The target was a bacterial protein of the uracil-DNA glycosylase superfamily.

Target sequence: MGYDSNCNGCPYNQQRHLIATQRTTRTSPPVELEDHNSSTLLVFQSPGDAEWEAGKPLQPTIKVGGSAGRRIEMSWERRNRKRAEFDIINAVQCFPGNEGGRDVAPDAMAICSCSKRFENILNTKTYEKIIVFGDISKQVITALSYKLKLSARIIPAKHPNGGVSKTELDNLWESC

Starting minibinder sequence: NRVEYGKEIKEFLEEEMEELKEEMKEIEKKGSSSENEEKLSKLIEIYIFLRNMRDRIQKWLEKQ

Backbone model:
């Protein structure tokens, strides 16, 4: 629902970024939880420029080097799964920026501040399974799961662009 | 003021880290078992994450 008081200390609060495809600058509002009322939550580190432009997590962008969203979309197609079967969230919900064509890793202040937003969501939604992609997502969820005594099964996964085989990726959906 | 928020977050992390240290200490008193070692390993993982965040925020504060 946009920025809130948890964002007051976050460096991405109302930060402006250049949108390369539109050659304009604008703020990067939070890319909110994609809520399909699912019992399975997918957690990613932070939005990239495509997610920021779309205002949605996990965009299936076709680009040089591939995208996590495209790899997951193809994995879902191989296993006859639908995006609507999953809730999707970023641990840090605002776009951290891009340097030299690479997405910037989120700042520690953003991780900590945005974890409070994530905590509030986890206090209101219950999941049976949480699949965490990448180290920062895993660390945030591990800490929150301990704090909140979550019963969800935490399934760590490699980032889709980090050398994951098709089989390894496809197997993530087997109990969904 | 982001500096004041940074100090508040650092203090929060330090409090959480201290609570984890006390819990790890209590588990160590129970002796060695696969269950206790697995739980301790998890708590150590969380502690290291919090320490890394606290250290990065401290470095940022020192530049202000």
């Amino acid at each position: 629902m946009g920025y809130d008081s948890n964002c007051n200390g976050c460096p991405y609060n109302q930060q402006r970024h250049l949108i390369a495809t539109q050659r304009t600058t604008r703020t990067s509002p939070p890319v909110e939880l994609e809520d399909h009322n699912s019992s399975t939550l997918l957690v990613f580190q932070s939005p990239g420029d495509a997610e920021w432009e779309a205002g949605k997590p996990l965009q299936p962008t076709i680009k040089v080097g591939g995208s996590a969203g495209r790899r997951i979309e193809m994995s879902w197609e191989r296993r006859n799964r639908k995006r609507a079967e999953f809730d999707i969230i970023n641990a840090v919900q605002c776009f951290p920026g891009n340097e030299g064509g690479r997405d910037v890793a989120p700042d520690a202040m953003a991780i900590c501040s945005c974890s409070k937003r994530f905590e509030n969501i986890l206090n209101t939604k219950t999941y049976e399974k949480i699949i965490v992609f990448g180290d920062i997502s895993k660390q945030v969820i591990t800490a929150l799961s301990y704090k909140l005594k979550l019963s969800a099964r935490i399934i760590p996964a490699k980032h889709p662009n980090g050398g994951v085989s098709k089989t390894e990726l496809d197997n993530l959906w087997e109990s969904c | 003021n982001r500096v004041e928020y940074g100090k508040e977050i650092k203090e929060f992390l330090e409090e959480e880290m201290e609570e984890l240290k006390e819990e790890m200490k209590e588990i160590e008193k129970k002796g060695s078992s696969s269950e206790n070692e697995e739980k301790l390993s998890k708590l150590i993982e969380i502690y290291i994450f919090l320490r890394n965040m606290r250290d990065r925020i401290q470095k940022w504060l020192e530049k202000q």

All structures were predicted, and effects on binding were judged by scoring the modelled interfaces, not by measurement.

## Variant 1

The binder mutations Tyr5→Leu, Leu20→Ala, Lys42→Arg and Ile57→Val were together predicted to be very damaging relative to the starting design, which remained the baseline. The original side chains had touched the target's Asn8 and Gly9, Tyr146, Thr142, and Met109, respectively. Leucine lacks the hydroxyl of Tyr5, which had hydrogen-bonded to Asn8, while alanine and valine offer less packing surface. The variant could not be placed reliably on the target, so these explanations remained conjecture.

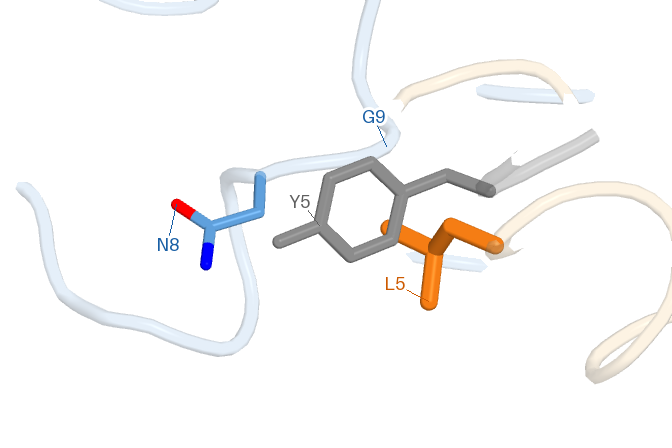
Tyr5→Leu near target Asn8 and Gly9, with the old side chain gray, the new one orange and target residues blue. Dashes in these pictures mark polar contacts in a single prediction; the description keeps to bonds found in a majority of the models.

## Variant 2

Glu16→Met, Leu20→Ala and Ile46→Val gave a variant far inferior by the score. In the baseline, binder Glu16 had no consistent partner, but Leu20 and Ile46 both rested against target Tyr146, with Ile46 also covering Thr142 and Ala143. Shrinking both may have left this patch underfilled, although no dependable binding mode emerged to show it.

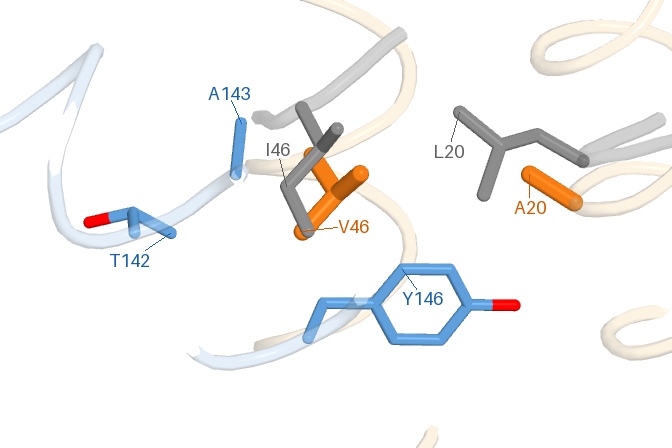
Ile46→Val and Leu20→Ala beside target Thr142, Ala143 and Tyr146.

## Variant 3

Combining Leu13→Phe, Glu23→Leu, Lys42→Leu and Ile57→Phe was predicted to be severely harmful. The binder's placement became uncertain, leaving only the old contacts as clues. Its Leu13 and Ile57 had lain against target Cys112 and Met109, where rigid rings might have been too bulky. Leucine also could not reproduce the hydrogen bond from Glu23 to target Tyr146.

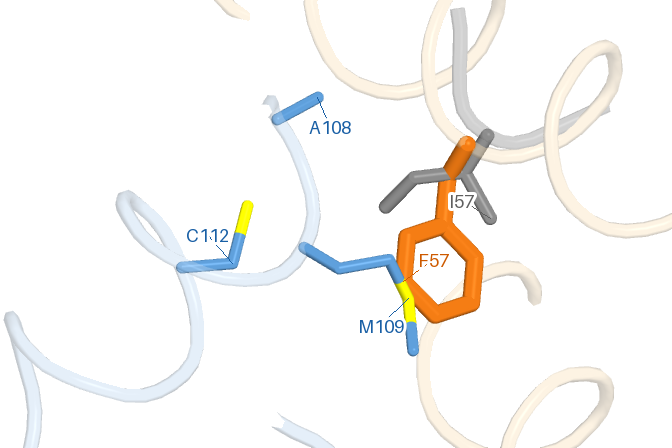
Ile57→Phe, overlaid on the baseline pose, near target Ala108, Met109 and Cys112.

## Variant 4

With Arg2→Leu, Gly6→Glu, Lys42→Tyr and Leu43→Phe, the design was greatly inferior by the score. Binder Arg2, Lys42 and Leu43 had contacted target Pro11, Thr142 and Tyr146, respectively, while Gly6 grazed Met109. A charged glutamate might have crowded that nonpolar methionine, but the modelled complex was too uncertain to identify a cause.

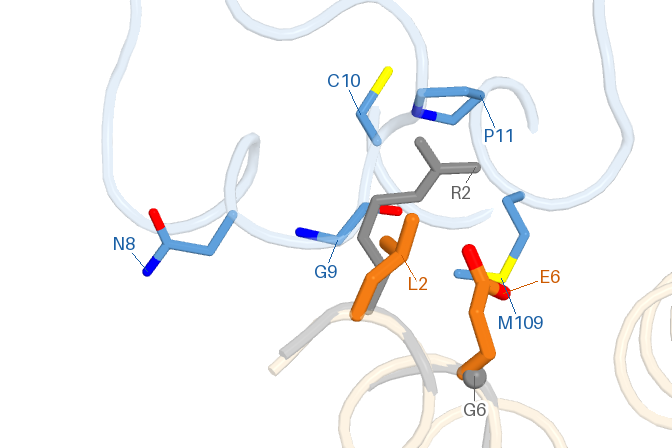
Arg2→Leu and Gly6→Glu, superimposed on the baseline pose, near target Gly9, Pro11 and Met109.

## Variant 5

Phe12→Glu, Arg56→Gln and Trp60→Phe were predicted to be advantageous, and all three were carried into the new baseline. Binder Phe12 had only brushed target Lys147, whereas Glu12 formed a salt bridge with target Lys116. On the binder's second helix, Gln56 gave up the arginine's hydrogen bond to the backbone of target Pro106 but stayed against Ala108. Phe60 settled on target Met109, where tryptophan had made no steady contact.

Pairing an acid with lysine and an aromatic ring with methionine plausibly outweighed the lost hydrogen bond. Because the mutations arrived together, none could be credited alone.

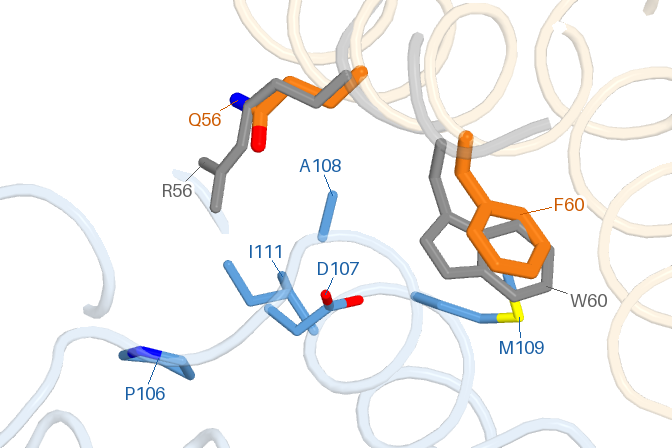
Arg56→Gln and Trp60→Phe beside target Pro106, Ala108 and Met109.

## Variant 6

Against the new baseline, Glu23→Lys, Glu45→Val and Phe49→Glu were predicted to be highly damaging. Binder Phe49 had occupied a largely nonpolar patch formed by target Ile111, Gln139, Val140 and Ala143, where burying a carboxylate would probably be costly. The other mutations removed the acidic partners of target Tyr146 and Lys138. No trustworthy arrangement of the complex was found.

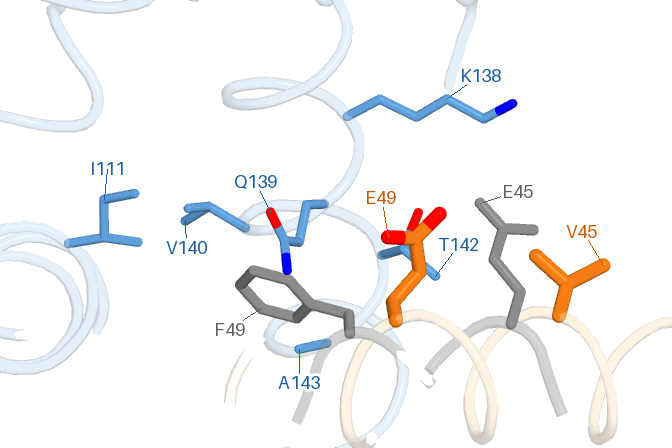
Phe49→Glu and Glu45→Val near target Ile111, Lys138, Val140 and Ala143.

## Variant 7

Leu13→Ile, Glu45→Asp and Ile46→Leu made the design inferior by the score. Binder Ile13 scarcely reached target Cys112, and the shorter Asp45 lost the salt bridge to target Lys138. Leu46 kept its predecessor's partners, but nearby Phe49 lost its packing against target Ile111, Val140 and Ala143. A new hydrogen bond from binder Arg2 to the backbone of target Gly9 apparently did not compensate. Even chemically conservative mutations could disturb a neighbour's fit.

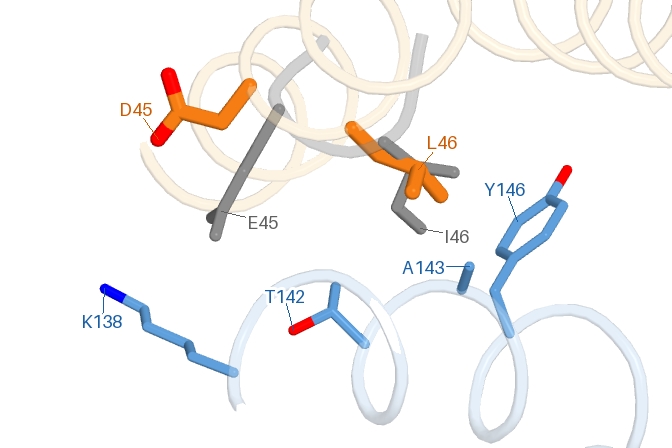
Ile46→Leu and Glu45→Asp beside target Lys138, Thr142, Ala143 and Tyr146.

## Variant 8

The set Ile9→Ala, Glu23→Ile and Gln56→Ile was predicted to be very harmful. These binder positions had contacted target Cys112, Tyr146 and Ala108, respectively. Alanine may have left a gap over the cysteine, and an isoleucine side chain cannot hydrogen-bond to the tyrosine. The new contacts were unknown because the binder's position was unresolved.

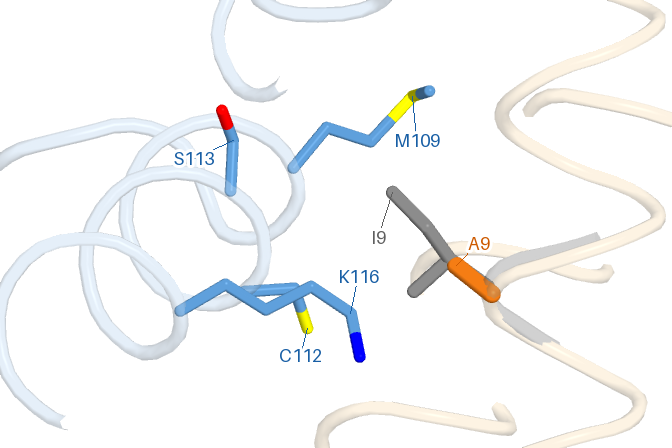
Ile9→Ala near target Met109, Cys112, Ser113 and Lys116.

## Variant 9

Tyr5→His, Ile46→Leu and Met53→Arg left the variant far inferior by the score. Binder His5 gained hydrogen bonds to target Ser113 and the Asn8 backbone, and Arg53 gained one to target Gln139. However, binder Phe49 came away from target Ile111 and Val140, and the salt bridge to Lys138 disappeared. Arg53 also brought a charge to the target's nonpolar Ala108, Ile111 and Cys112. Extra hydrogen bonds seemed a poor exchange for hydrophobic fit.

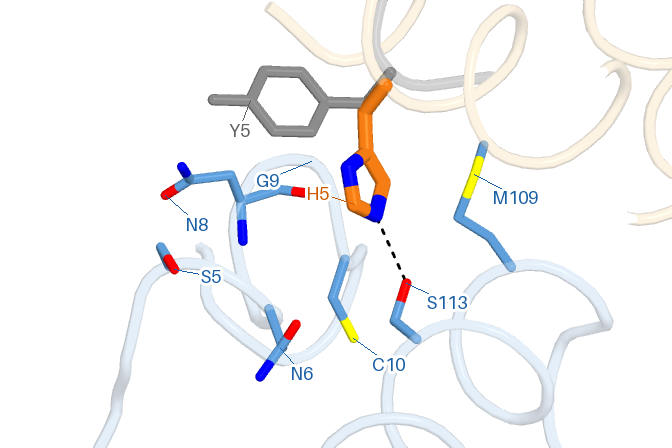
Tyr5→His near target Asn8, Gly9, Met109 and Ser113.

## Variant 10

Introducing Arg2→Asn, Tyr5→Gln, Ile46→Trp and Met53→Trp was predicted to be severely damaging. Binder Arg2 and Tyr5 had touched the target loop at Pro11 and Gly9, while Ile46 and Met53 sat against the target's helices. Tryptophans may have been too large for those central sites, though the prediction offered no credible pose in which to check.

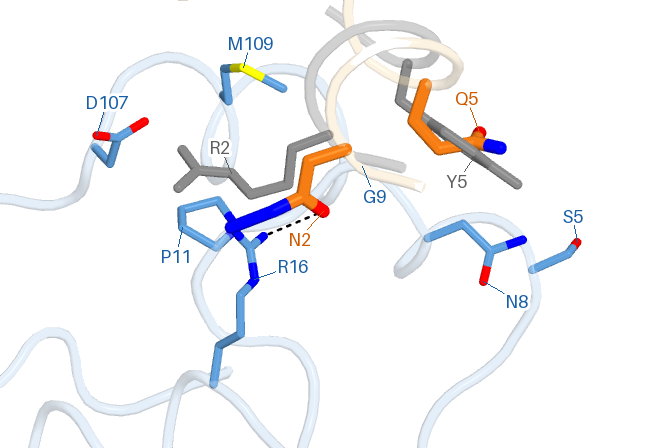
Tyr5→Gln and Arg2→Asn beside target Asn8, Gly9 and Pro11.

## Variant 11

The variant bearing Arg2→Phe, Tyr5→Ser, Glu23→Lys and Phe49→Leu was markedly inferior by the score. Binder Phe2 spread across target Gly9, Cys10 and Pro11, but Ser5 made only glancing contacts and Lys23 lost the hydrogen bond to target Tyr146. Leu49 met target Gln139 and Thr142 without reaching Ile111, Val140 or Ala143. Binder Leu13, Glu45 and Ile46 also lost contacts, suggesting that gains at the edge could not offset a loosened centre.

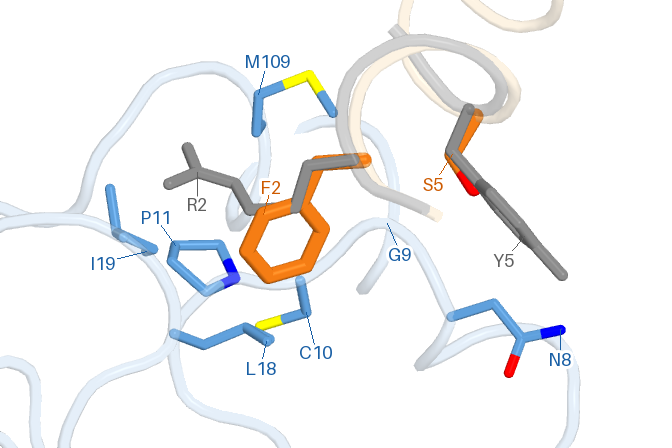
Arg2→Phe and Tyr5→Ser near target Asn8, Gly9, Cys10 and Pro11.

## Variant 12

Together, Arg2→Ser, Glu16→Gln and Ile46→Phe were predicted to be strongly harmful. Binder Ser2 no longer reached target Pro11, and Gln16 lost a faint contact with target Lys147. Phe46 still covered target Thr142, Ala143 and Tyr146, yet binder Phe49 again withdrew from target Ile111 and Val140. As with leucine, the new shape at position 46 may have displaced the ring one helical turn away.

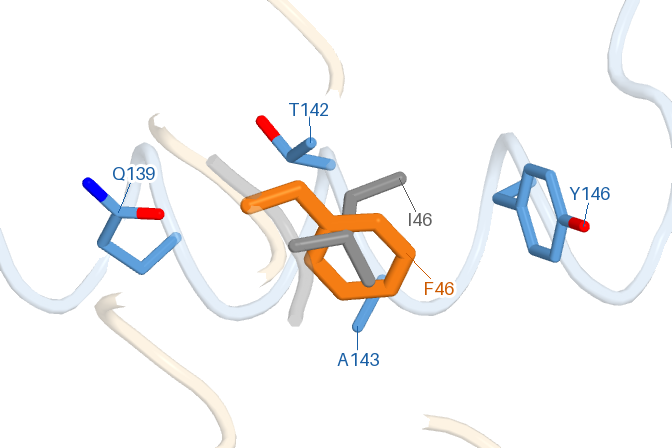
Ile46→Phe beside target Gln139, Thr142, Ala143 and Tyr146.

## Variant 13

Glu12→Arg, Phe49→Met and Met53→Gln produced a design much inferior by the score. Its orientation on the target was unreliable, so only chemistry suggested why. Arginine put a positive charge where glutamate had paired with target Lys116. The other mutations replaced a flat ring with a flexible chain and a nonpolar side chain with an amide, both at sites that had touched target Ile111.

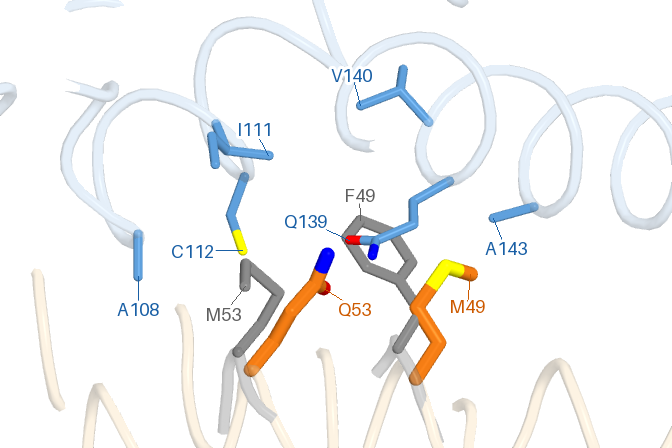
Phe49→Met and Met53→Gln near target Ile111, Cys112, Gln139 and Val140.

## Variant 14

The combination Tyr5→Asn, Lys42→Glu and Met53→Arg was predicted to be very damaging. Binder Asn5 touched target Asn8 and Gly9, position 42 still skimmed Thr142, and Arg53 kept the methionine's partners. The clear loss was the salt bridge from binder Glu45 to target Lys138. These modest changes hardly explained so large an effect, though placing arginine against a nonpolar surface may again have carried a cost.

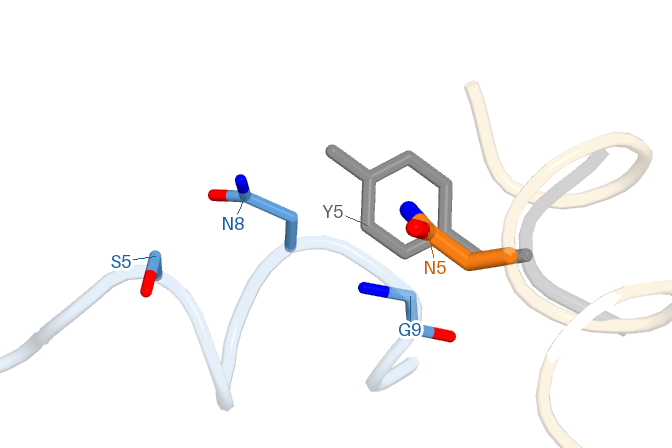
Tyr5→Asn beside target Ser5, Asn8 and Gly9.

## Variant 15

After Glu23→Asp, Phe49→Leu and Phe60→His, the design was far inferior by the score. No convincing complex was modelled. Leucine at binder position 49 had previously failed to reach target Ile111 and Val140, and may have fallen short again. Histidine also offered target Met109 a more polar partner, while aspartate shortened the acid facing target Tyr146.

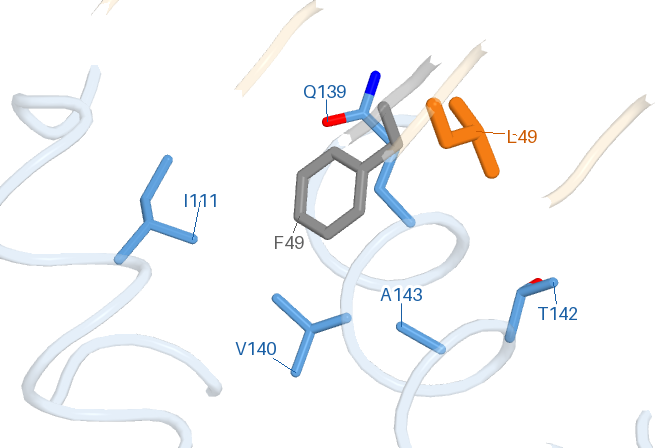
Phe49→Leu near target Ile111, Gln139, Val140 and Ala143.

## Variant 16

Ile9→Ser, Glu12→Asp, Phe49→Trp and Met53→Ile were predicted to be highly harmful. Binder Asp12 preserved the salt bridge to target Lys116, and Tyr5 gained a hydrogen bond to the target's Ser113 backbone. But Trp49, despite its size, missed target Val140 and Ala143, and target Cys112 lost close packing from binder positions 9, 13 and 53. Uncovering these nonpolar surfaces was a likely cause.

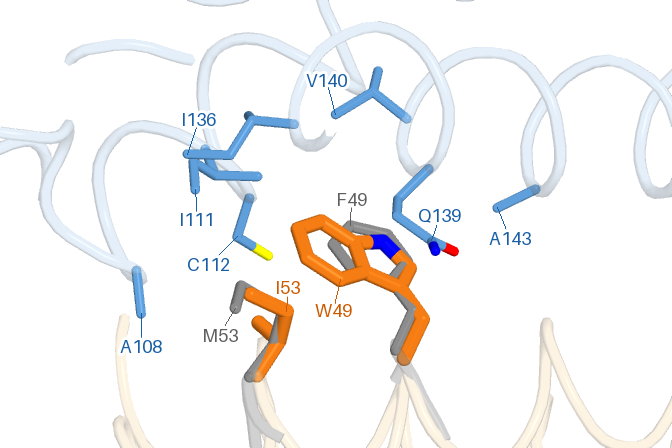
Phe49→Trp and Met53→Ile beside target Ile111, Cys112, Gln139 and Ala143.

## Variant 17

With Glu16→Asn, Ile46→Leu and Met53→Phe, the variant was greatly inferior by the score. Binder Asn16 had no regular partner, and Phe53 lost target Ala108, which binder Ile57 picked up. As in the other Leu46 variants, Phe49 lost target Ile111 and Val140, here along with Ala143. The repetition strengthened the inference that position 46 influenced how Phe49 was seated.

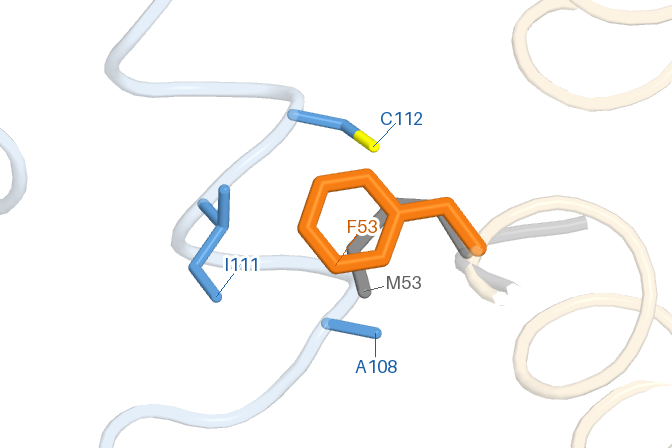
Met53→Phe near target Ala108, Ile111 and Cys112.

## Variant 18

Tyr5→Ala, Glu23→Asp, Lys42→Thr and Ile46→Val were predicted to be helpful, and all four joined the baseline. Binder Ala5 touched target Asn8, Asp23 retained the hydrogen bond to target Tyr146, and Thr42 remained marginal. Val46 gave up Tyr146 but held target Thr142 and Ala143, and Phe49 kept all its partners. Binder Arg2 gained a hydrogen bond to the target's Gly9 backbone and Ile57 reached target Cys112, although the salt bridge to Lys138 was lost.

Smaller side chains may have let the helices settle more comfortably. Both Val46 and Asp23 had appeared in far inferior variants, a reminder that a group's outcome need not apply to each member.

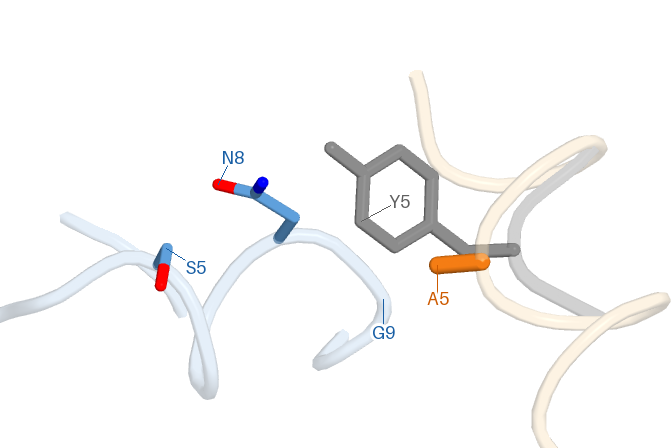
Tyr5→Ala beside target Ser5, Asn8 and Gly9.

## The resulting design

Variant 18 was the best overall and was superior to the start by the score. It carried Tyr5→Ala, Phe12→Glu, Glu23→Asp, Lys42→Thr, Ile46→Val, Arg56→Gln and Trp60→Phe.

Final sequence: NRVEAGKEIKEELEEEMEELKEDMKEIEKKGSSSENEEKLSTLIEVYIFLRNMRDQIQKFLEKQ

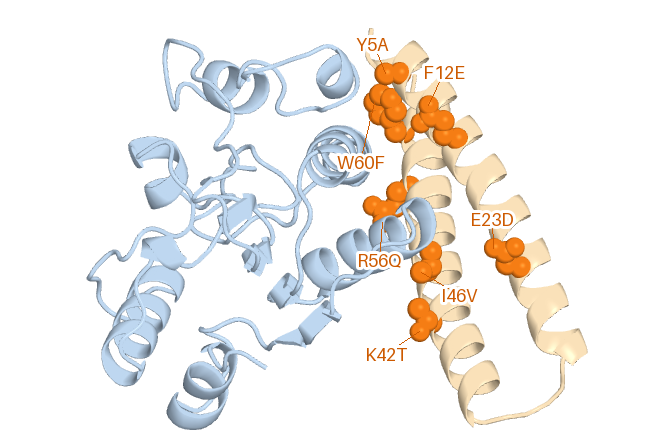
The final complex, with the target pale blue, the binder pale orange and side chains that differ from the start as orange spheres.

The predictions favored a hydrophobic centre, with binder Phe49 against target Ile111, Gln139, Val140 and Ala143, and Met53 against target Ala108, Ile111 and Cys112. A β-branched valine or isoleucine at position 46 appeared to suit that arrangement. Around it, binder Ile9, Leu13, Ile57 and Phe60 covered target Cys112 and Met109, while Leu20 and Leu43 flanked target Tyr146.

At the rim, the favored design used acids: Glu12 and Glu16 formed salt bridges with target Lys116 and Lys147, and Asp23 hydrogen-bonded to Tyr146. Binder Arg2 held the target loop at Gly9 and Pro11, whereas a large residue at position 5 and the salt bridge to target Lys138 seemed dispensable.

The predictions disfavored combinations that replaced Phe49 or Met53, put leucine or an aromatic residue at position 46, shrank Ile9 or Leu20, or removed the acid at position 23. No mutation was tested alone, so these preferences remained inferences, but new hydrogen bonds never rescued a variant whose central packing had loosened.